The target is a pyridoxamine 5'-phosphate oxidase family protein from Paenibacillus: MDYVQGFKEIMEVSGHLALATSADNKPNVRVMSHFYDADQGIVYVSTFKQSPKTAEFAANDKIAFTTLPEAATGRLVRVTDATVKKSEHSVYDLEAGFTKNNPSFAFTLKEAGPMFEVYEFHFNEAIVTMGHMQMETITL

The starting antibody Fv, with its heavy (HC) and light (LC) chains each numbered sequentially: VH: QVQLQESGPGLVKPSQTLSLTCSFSGFIFDPDFSIIGWIRQPSGKGLEWLAHILLNGDIYYNPSLKSRLTISKDTSKNQVSLKITSVTAADTAVYFCAHSHLVFLESNYWGQGTLVTVSS VL: DIQMTQSTSSLSASVGDRVTITCRASQSIDKGLNWYQQKPGKAVKLLIYYTDKLQSGVPSRFSGSGSGTDYTLTISSLQQEDFATYFCQQYSLSSLTFGQGTKLEIK

A model of the two together, with the target as the first chain:
């Protein structure tokens, strides 16, 4: 079982993640669109400027996330120790990434692009689930 | 899973205000991008969009009906309401509420609809 | 304001036929187009979103295509349960408009 290869395969095709935040001892969770930049090792997300989650990021930059289980295989990636920062890139700079696994995001950009800003998730470890009782932590 | 249920008066007299409420639950995706809208269908006719509201507060109306429409939300109750003033027989229709999502376009769900008849 | 035209209001076909339903926009809509199925007494059901993306649980005999102003829904081999009314719909944050509908009937 090659968990590093599994990580790469899952992250290459994933378009959804559940993001966990915490501010003032109050946790929050939501499912977001994202893409993984394999060259940089960074997960990018986009969200509305001044969304409540952006204040949560500013209050506590420690976040966790999981991809959603793949429909056919149940494979997923979970990251429990990540940091978030606001990206220097605009959502337009990263349009190719955001549309790769979510082609309809091109429509989202056309309709509401000026309302968006981009955040980066940085992490060094991931927990890769390949099936029932097939789970390992990898270092990146 | 997303669930939507329309609530309305059934019968409304001409010139009165028609009030509709959509109760919703079960959002899977980030609710910041959720859109709740109203569509109507007169008997034997097509679908007509009336209004929708982005749950962050942005509101959009069908321009041909805008002067008679008011859409509002109550996020504490998971409800979106629509008012249509000065109703006539032309407003008799099945009224649907529907959910869509600005980012995940596959997130699209409709209520079963509620019939409203405008009659004396 | 974008007008959506389904030039065919009623279409007769037999089980097993390949059926194509067309929809034309008054201006380019950049693939922001959905297809819906409606049966009498049933909730409206999304079939296809963003021109050609199949909704979960919809049979693979349904497909969508198009760009610019011209869009199609295709049923590759018509089944008994597919007799219904089909609507196209352009989606925009500022407005939504529907085609008039195409009723698909048993020949």
């Amino acid at each position: 079982m090659d968990y590093v290869q599994g990580f790469k395969e899952i992250m290459e095709v994933s378009g959804h993640l559940a993001l966990a935040t915490s501010a003032d001892n109050k946790p929050n969770v939501r499912v977001m669109s994202h893409f993984y930049d394999a060259d940089q090792g960074i997960v990018y997300v986009s969200t509305f400027k001044q969304s409540p989650k952006t204040a949560e990021f500013a209050a506590n930059d420690k976040i966790a996330f999981t991809t959603l289980p793949e429909a056919a295989t149940g494979r997923l990636v979970r990251v429990t120790d990540a940091t978030v920062k606001k990206s220097e890139h605009s959502v337009y700079d990263l349009e190719a990434g955001f549309t790769k696994n979510n082609p309809s995001f091109a429509f989202t950009l056309k309709e509401a692009g000026p309302m968006f800003e981009v955040y980066e998730f940085h992490f060094n470890e991931a927990i890769v689930t390949m099936g029932h009782m097939q789970m390992e932590t990898i270092t990146l | 899973q997303v669930q939507l249920q329309e609530s309305g008066p059934g019968l409304v007299k001409p010139s009165q205000t028609l009030s509709l409420t959509c109760s919703f639950s079960g959002f899977i995706f980030d609710p910041d991008f959720s859109i709740i809208g109203w569509i109507r269908q007169p008997s034997g006719k097509g679908l007509e969009w009336l209004a929708h509201i982005l749950l962050n507060g942005d509101i959009y109306y069908n321009p041909s009906l805008k002067s008679r429409l008011t859409i509002s939300k109550d996020t504490s109750k998971n409800q979106v309401s629509l008012k249509i003033t000065s109703v006539t027989a032309a407003d008799t229709a099945v009224y649907f509420c529907a959910h869509s999502h600005l980012v995940f376009l596959e997130s699209n769900y409709w209520g079963q609809g509620t019939l409203v008849t405008v009659s004396s | 304001d974008i007008q959506m035209t389904q030039s065919t209001s009623s279409l007769s076909a037999s089980v097993g036929d390949r059926v194509t339903i067309t929809c034309r926009a008054s201006q380019s809509i950049d693939k922001g187009l959905n297809w819906y199925q409606q049966k009498p007494g049933k909730a409206v059901k999304l079939l296809i979103y963003y021109t050609d993306k199949l909704q979960s649980g919809v049979p693979s005999r349904f497909s969508g295509s198009g760009s610019g102003t011209d869009y199609t829904l295709t049923i590759s081999s018509l089944q008994q349960e597919d007799f219904a009314t089909y609507f196209c719909q352009q989606y925009s944050l500022s407005s939504l408009t529907f085609g008039q509908g195409t009723k698909l009937e048993i020949k």

Every structure and every effect on binding described here comes from computation, not from experiment.

What does HC Leu102Ile/LC Tyr91Ile do to the interaction with the target? It is predicted to loosen it sharply. In the starting design, our first template, HC Leu102 rests against target Phe48 and hydrogen-bonds through its backbone to Thr108, while LC Tyr91 meets target Phe107. The mutant cannot be placed reliably. Altered branching or the missing ring could spoil the fit against these phenylalanines.

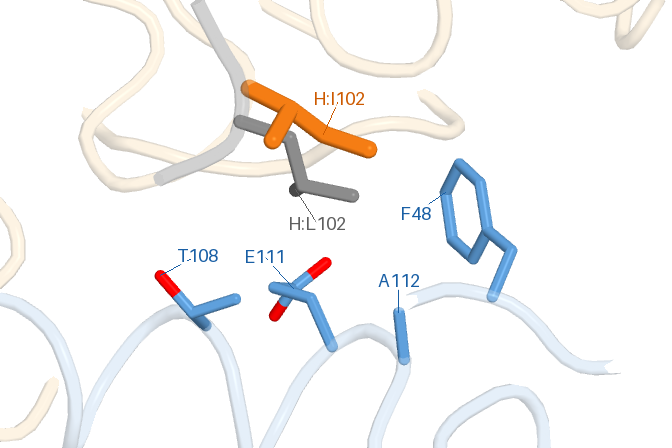
HC Leu102Ile is overlaid on the template's pose, with the old side chain gray, the new one orange, and target residues including Phe48 and Thr108 blue. Dashes in these pictures mark polar contacts in a single prediction; the text follows the consensus of the predictions, so the two can differ.

How does HC Ile28Trp/Glu106Tyr affect binding strength? Predicted strength falls steeply. HC Ile28 only grazes target Val31, as HC Glu106 does target His16. Both replacements are bulkier and might crowd the interface, but the mutant yields no dependable structure to confirm this.

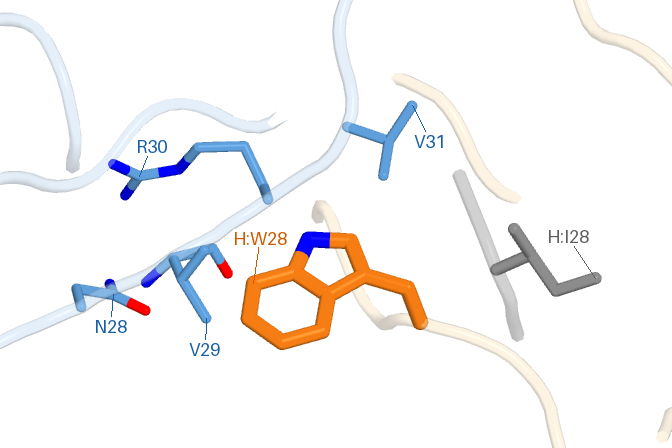
HC Ile28Trp is overlaid on the template's pose near target Arg30 and Val31.

Consider HC Phe104Ile/Leu105Glu. Does it raise, lower, or preserve binding? It lowers predicted binding greatly, leaving the binder's placement uncertain. HC Phe104 lies against target His16, Met32 and Ser33, and HC Leu105 against target Ser104 and Phe107. Burying a charge beside Phe107 could be costly, though the two swaps cannot be separated.

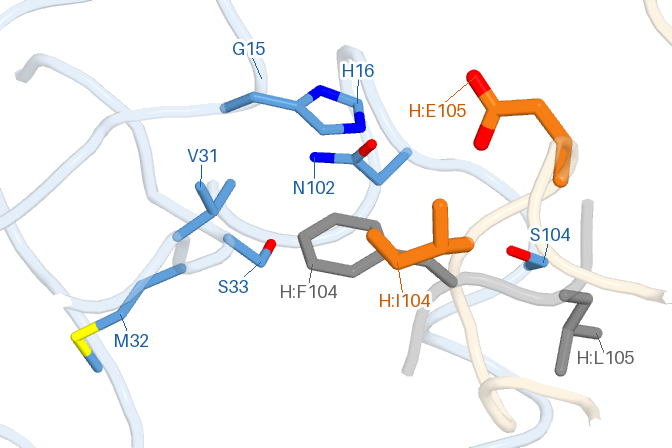
HC Phe104Ile/Leu105Glu is overlaid on the template's pose near target His16, Met32, Ser33 and Ser104.

What does HC Leu102Arg do to the interaction? It loosens the modelled interaction severely, and no trustworthy pose emerges. This lone swap shows that the position matters in itself. Leucine's compact, nonpolar side chain probably suits the space beside target Phe48 better than a long, charged arginine does.

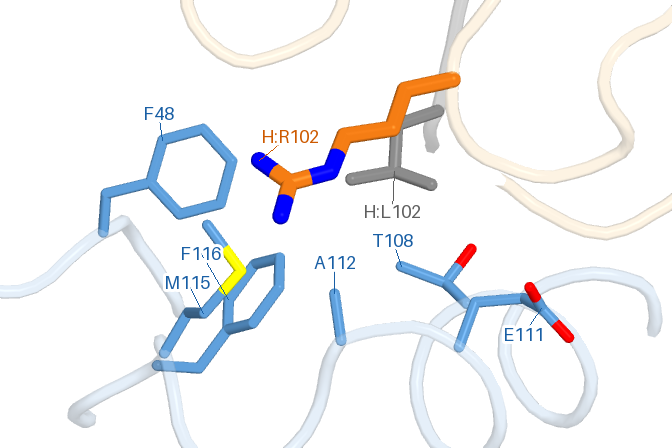
HC Leu102Arg is overlaid on the template's pose near target Phe48, Thr108 and Phe116.

What is the impact of HC Asn56Ile on binding strength? Computed strength increases, and this mutant becomes the template. The asparagine, in CDR-H2, merely brushes target Phe48 and Met115, whereas isoleucine settles against Phe48 and Gln50. Offering more hydrocarbon surface to the aromatic ring is the likely benefit.

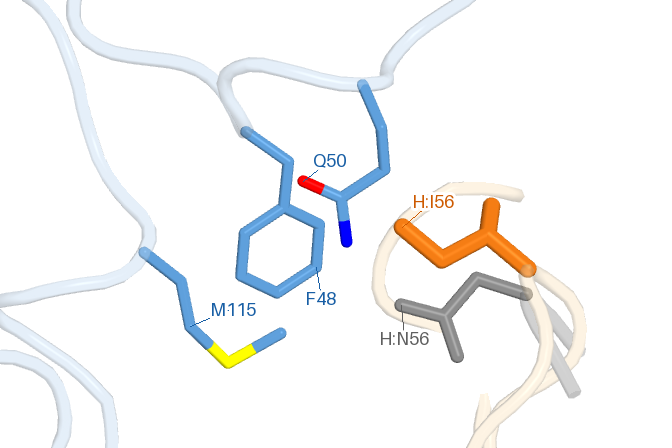
HC Asn56Ile appears with target Phe48, Gln50 and Met115.

Take HC Phe29His/LC Asp30Ser. Does it raise, lower, or preserve binding? It roughly preserves predicted binding, so the template stays. HC His29 keeps the contact with target Val31 but loses His16. LC Ser30 touches target Lys110 without aspartate's salt bridge. A new backbone hydrogen bond between HC Ile28 and target Val31 may offset these losses.

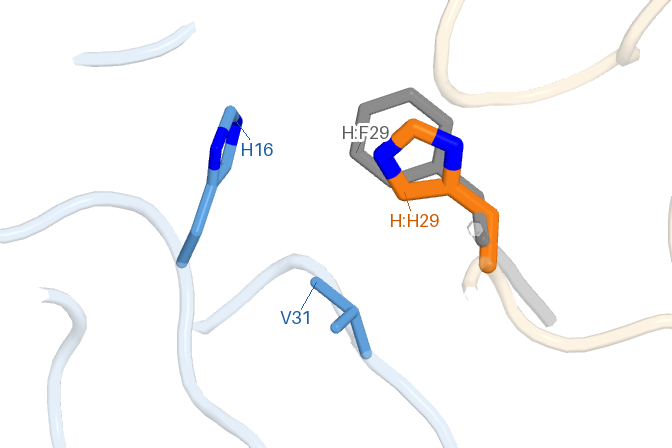
HC Phe29His appears with target His16 and Val31.

What does HC Glu106Tyr alone do to the interaction? Nothing notable: the predicted interaction holds, and the swap is not kept. Tyrosine turns a faint contact with target His16 into a hydrogen bond, but HC Val103 loses its contact with target Phe105. This suggests that HC Ile28Trp, alone or in combination, was the trouble in the earlier pair.

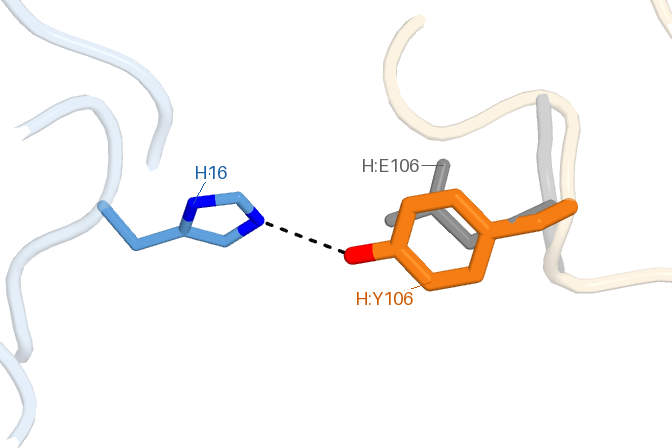
HC Glu106Tyr is shown beside target His16.

How does HC Ile28Leu/Asp30Ser affect binding strength? It is expected to drop sharply. HC Asp30 lies against target Arg30, shares a backbone hydrogen bond with Val31 and forms a salt bridge with Lys53. Neither new residue holds a steady contact, and HC Val103 leaves target Phe105. Losing the aspartate seems the larger cost, although it is not tested alone.

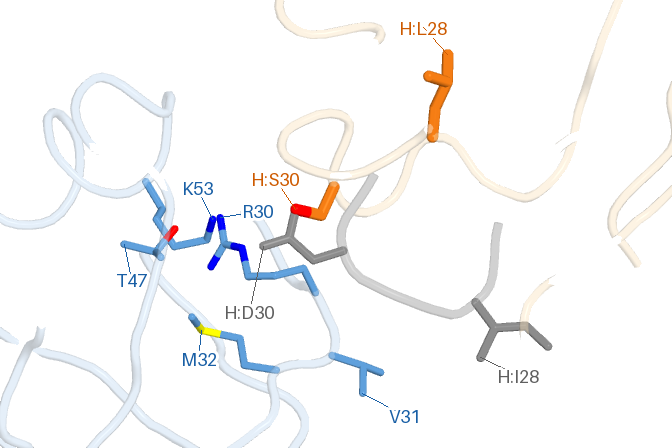
HC Ile28Leu/Asp30Ser appears with target Arg30, Val31 and Lys53.

Consider HC Asp32Glu. Does it raise, lower, or preserve binding? It lowers computed binding by a wide margin. Glutamate retains the hydrogen bond to target Ser51 and the salt bridge to Lys53, even adding packing against Ser51 and Pro52. However, HC Asp30 loses its backbone bond to target Val31, and HC Phe104 loses target Ser33. One extra methylene may push the loop out of register.

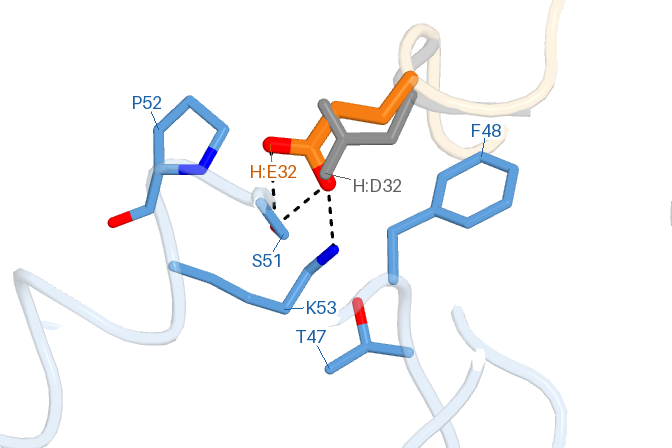
HC Asp32Glu is shown with target Ser51, Pro52 and Lys53.

What does HC Phe29Tyr/Phe104Asn do to the interaction? It tightens the predicted interaction, and both swaps join the template. HC Tyr29 still covers target His16 and Val31. HC Asn104 replaces aromatic packing with hydrogen bonds to target His16 and Ser33, while HC Val103 gains target Phe116. An amide plausibly suits those two polar partners, but neither swap can take sole credit.

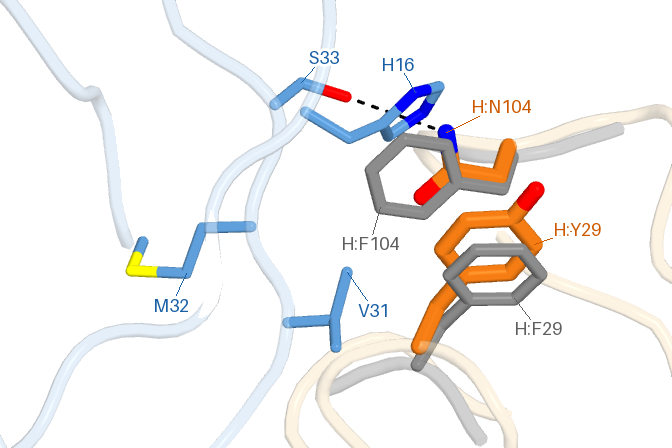
HC Phe29Tyr/Phe104Asn appears with target His16, Val31, Met32 and Ser33.

What is the impact of LC Asp30Ser/Tyr50His on binding strength? Modelled strength is essentially unaffected, and the template stands. Serine trades the salt bridge with target Lys110 for a hydrogen bond, and histidine keeps target Phe107 while giving up Ser104. HC Val103 also loses target Phe116, and HC Asn104 its bond to target Ser33. The contacts do not fully explain why these losses are tolerated.

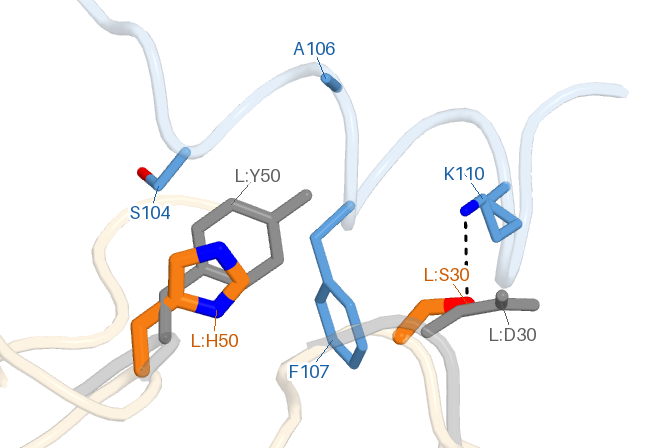
LC Asp30Ser/Tyr50His is shown with target Ser104, Phe107 and Lys110.

Take HC Phe33Lys/LC Tyr91Phe. Does it raise, lower, or preserve binding? It lowers predicted binding drastically, with no reliable arrangement of the complex. HC Phe33 nestles among target Thr47, Phe48 and Phe116, a largely nonpolar setting for a lysine's charge. That looks more disruptive than removing LC Tyr91's hydroxyl near target Phe107, though either could contribute.

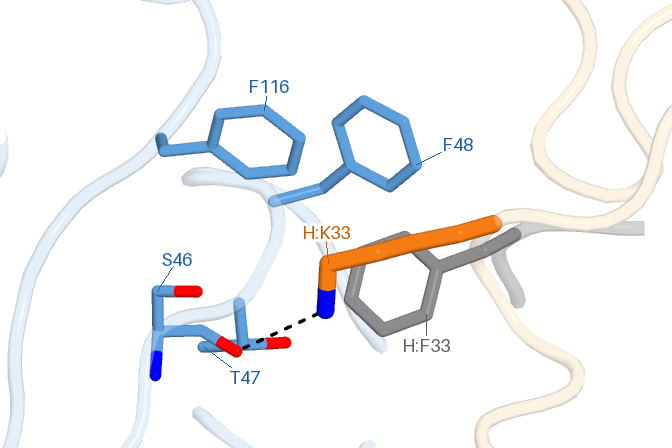
HC Phe33Lys appears with target Thr47, Phe48 and Phe116.

What does HC Ile56Arg do to the interaction? Little changes in the prediction, and isoleucine stays. Arginine drops the contacts with target Gln50 and Ser51 but still leans on Phe48, perhaps through its hydrocarbon stem. Elsewhere, HC Leu102 gains packing against target Phe116, and LC Leu93 against target Glu111.

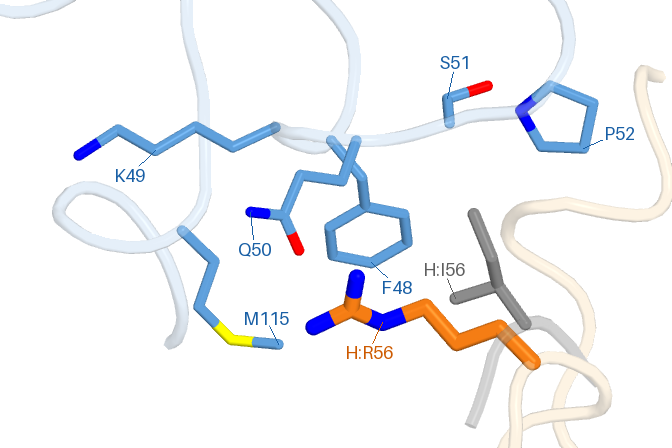
HC Ile56Arg is shown with target Phe48, Gln50 and Ser51.

How does HC Asp30Ile/Leu105Tyr affect binding strength? Computed strength decreases greatly, and the mutant has no convincing pose. Isoleucine cannot reproduce the salt bridge to target Lys53, and tyrosine may be too large for leucine's place against target Ser104 and Phe107. Either or both could be responsible.

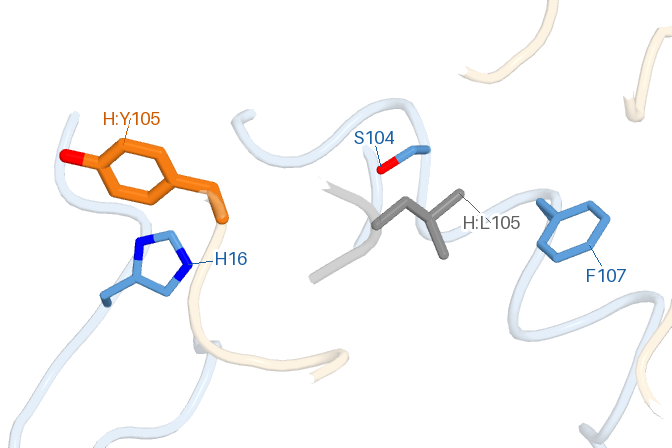
HC Leu105Tyr is overlaid on the template's pose near target His16, Ser104 and Phe107.

Consider HC Ile28Met/Phe33Thr. Does it raise, lower, or preserve binding? It lowers predicted binding. Threonine still reaches target Phe48 and Phe116 but not Thr47, and methionine loses the faint touch on target Val31. HC Phe27 picks up that valine, while HC Ile56 loses target Ser51. The small threonine probably underfills the ring's space, though its effect is not isolated.

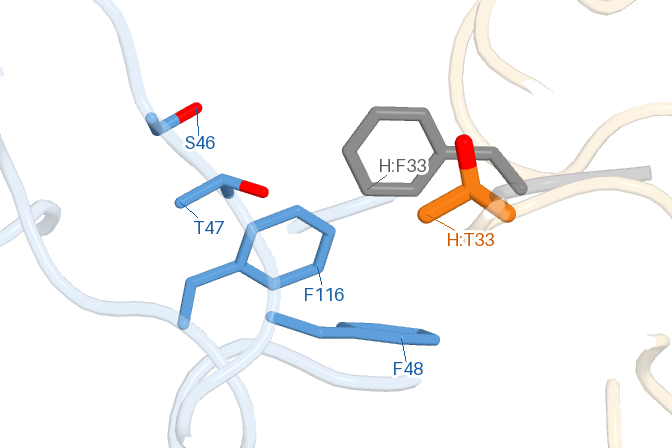
HC Phe33Thr appears with target Thr47, Phe48 and Phe116.

What does LC Lys53Leu/Leu96Ala do to the interaction? It tightens the modelled interaction, and both swaps enter the template. LC Leu53 rests against target Ser104, where lysine made no lasting contact, while LC position 96 has no steady contact before or after. HC Val103 gains a backbone hydrogen bond to target Asn102, and LC Leu93 packs against target Glu111. Leucine offers the direct explanation, but alanine could help by letting neighbouring loops settle.

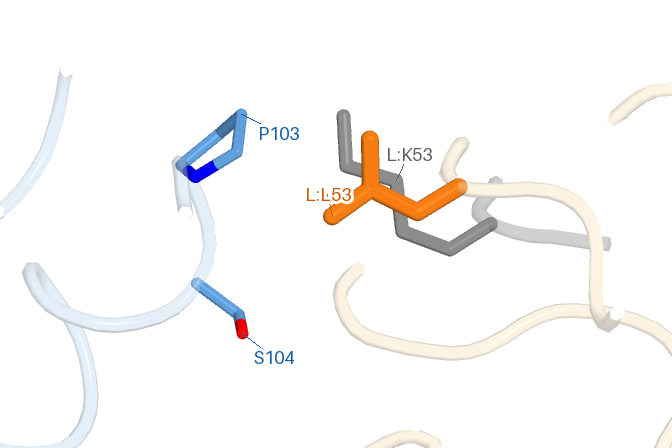
LC Lys53Leu is shown with target Pro103 and Ser104.

The best design carries HC Phe29Tyr/Asn56Ile/Phe104Asn and LC Lys53Leu/Leu96Ala, and is predicted to bind far better than the start: VH: QVQLQESGPGLVKPSQTLSLTCSFSGFIYDPDFSIIGWIRQPSGKGLEWLAHILLIGDIYYNPSLKSRLTISKDTSKNQVSLKITSVTAADTAVYFCAHSHLVNLESNYWGQGTLVTVSS VL: DIQMTQSTSSLSASVGDRVTITCRASQSIDKGLNWYQQKPGKAVKLLIYYTDLLQSGVPSRFSGSGSGTDYTLTISSLQQEDFATYFCQQYSLSSATFGQGTKLEIK

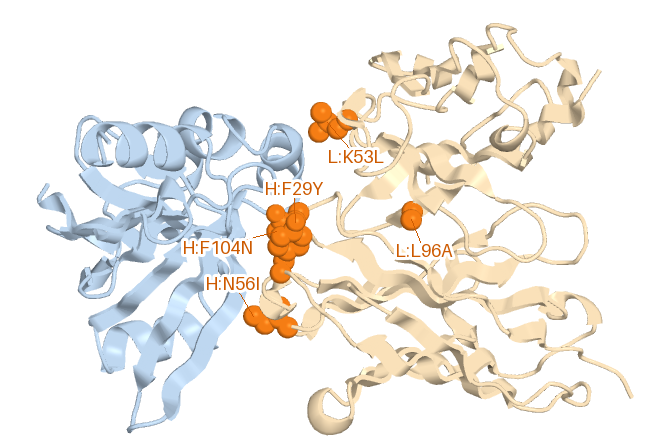
The whole final complex shows the target in pale blue, the binder in pale orange, and side chains that differ from the start as orange spheres.

Against this target, the predictions favor nonpolar packing on two aromatic patches. Target Phe48 and Phe116 take a ring at HC 33 and aliphatic side chains at HC 54, 56, 102 and 103. Target Phe107 and nearby Ser104 are covered by HC Leu105 with LC Tyr50, Leu53 and Tyr91.

They also favor precise polar contacts: aspartates at HC 30 and 32 for target Lys53, and HC Asn104 paired with HC Tyr29 around target His16, Val31 and Ser33. The salt bridge from LC 30 to target Lys110 appears dispensable, and HC 56 tolerates arginine.

The clearest things to avoid are arginine at HC 102 and a longer acid at HC 32. With less certainty, the paired swaps warn against removing HC Asp30, shrinking or charging HC Phe33, putting a charge or a large ring at HC 105, and placing tryptophan at HC 28.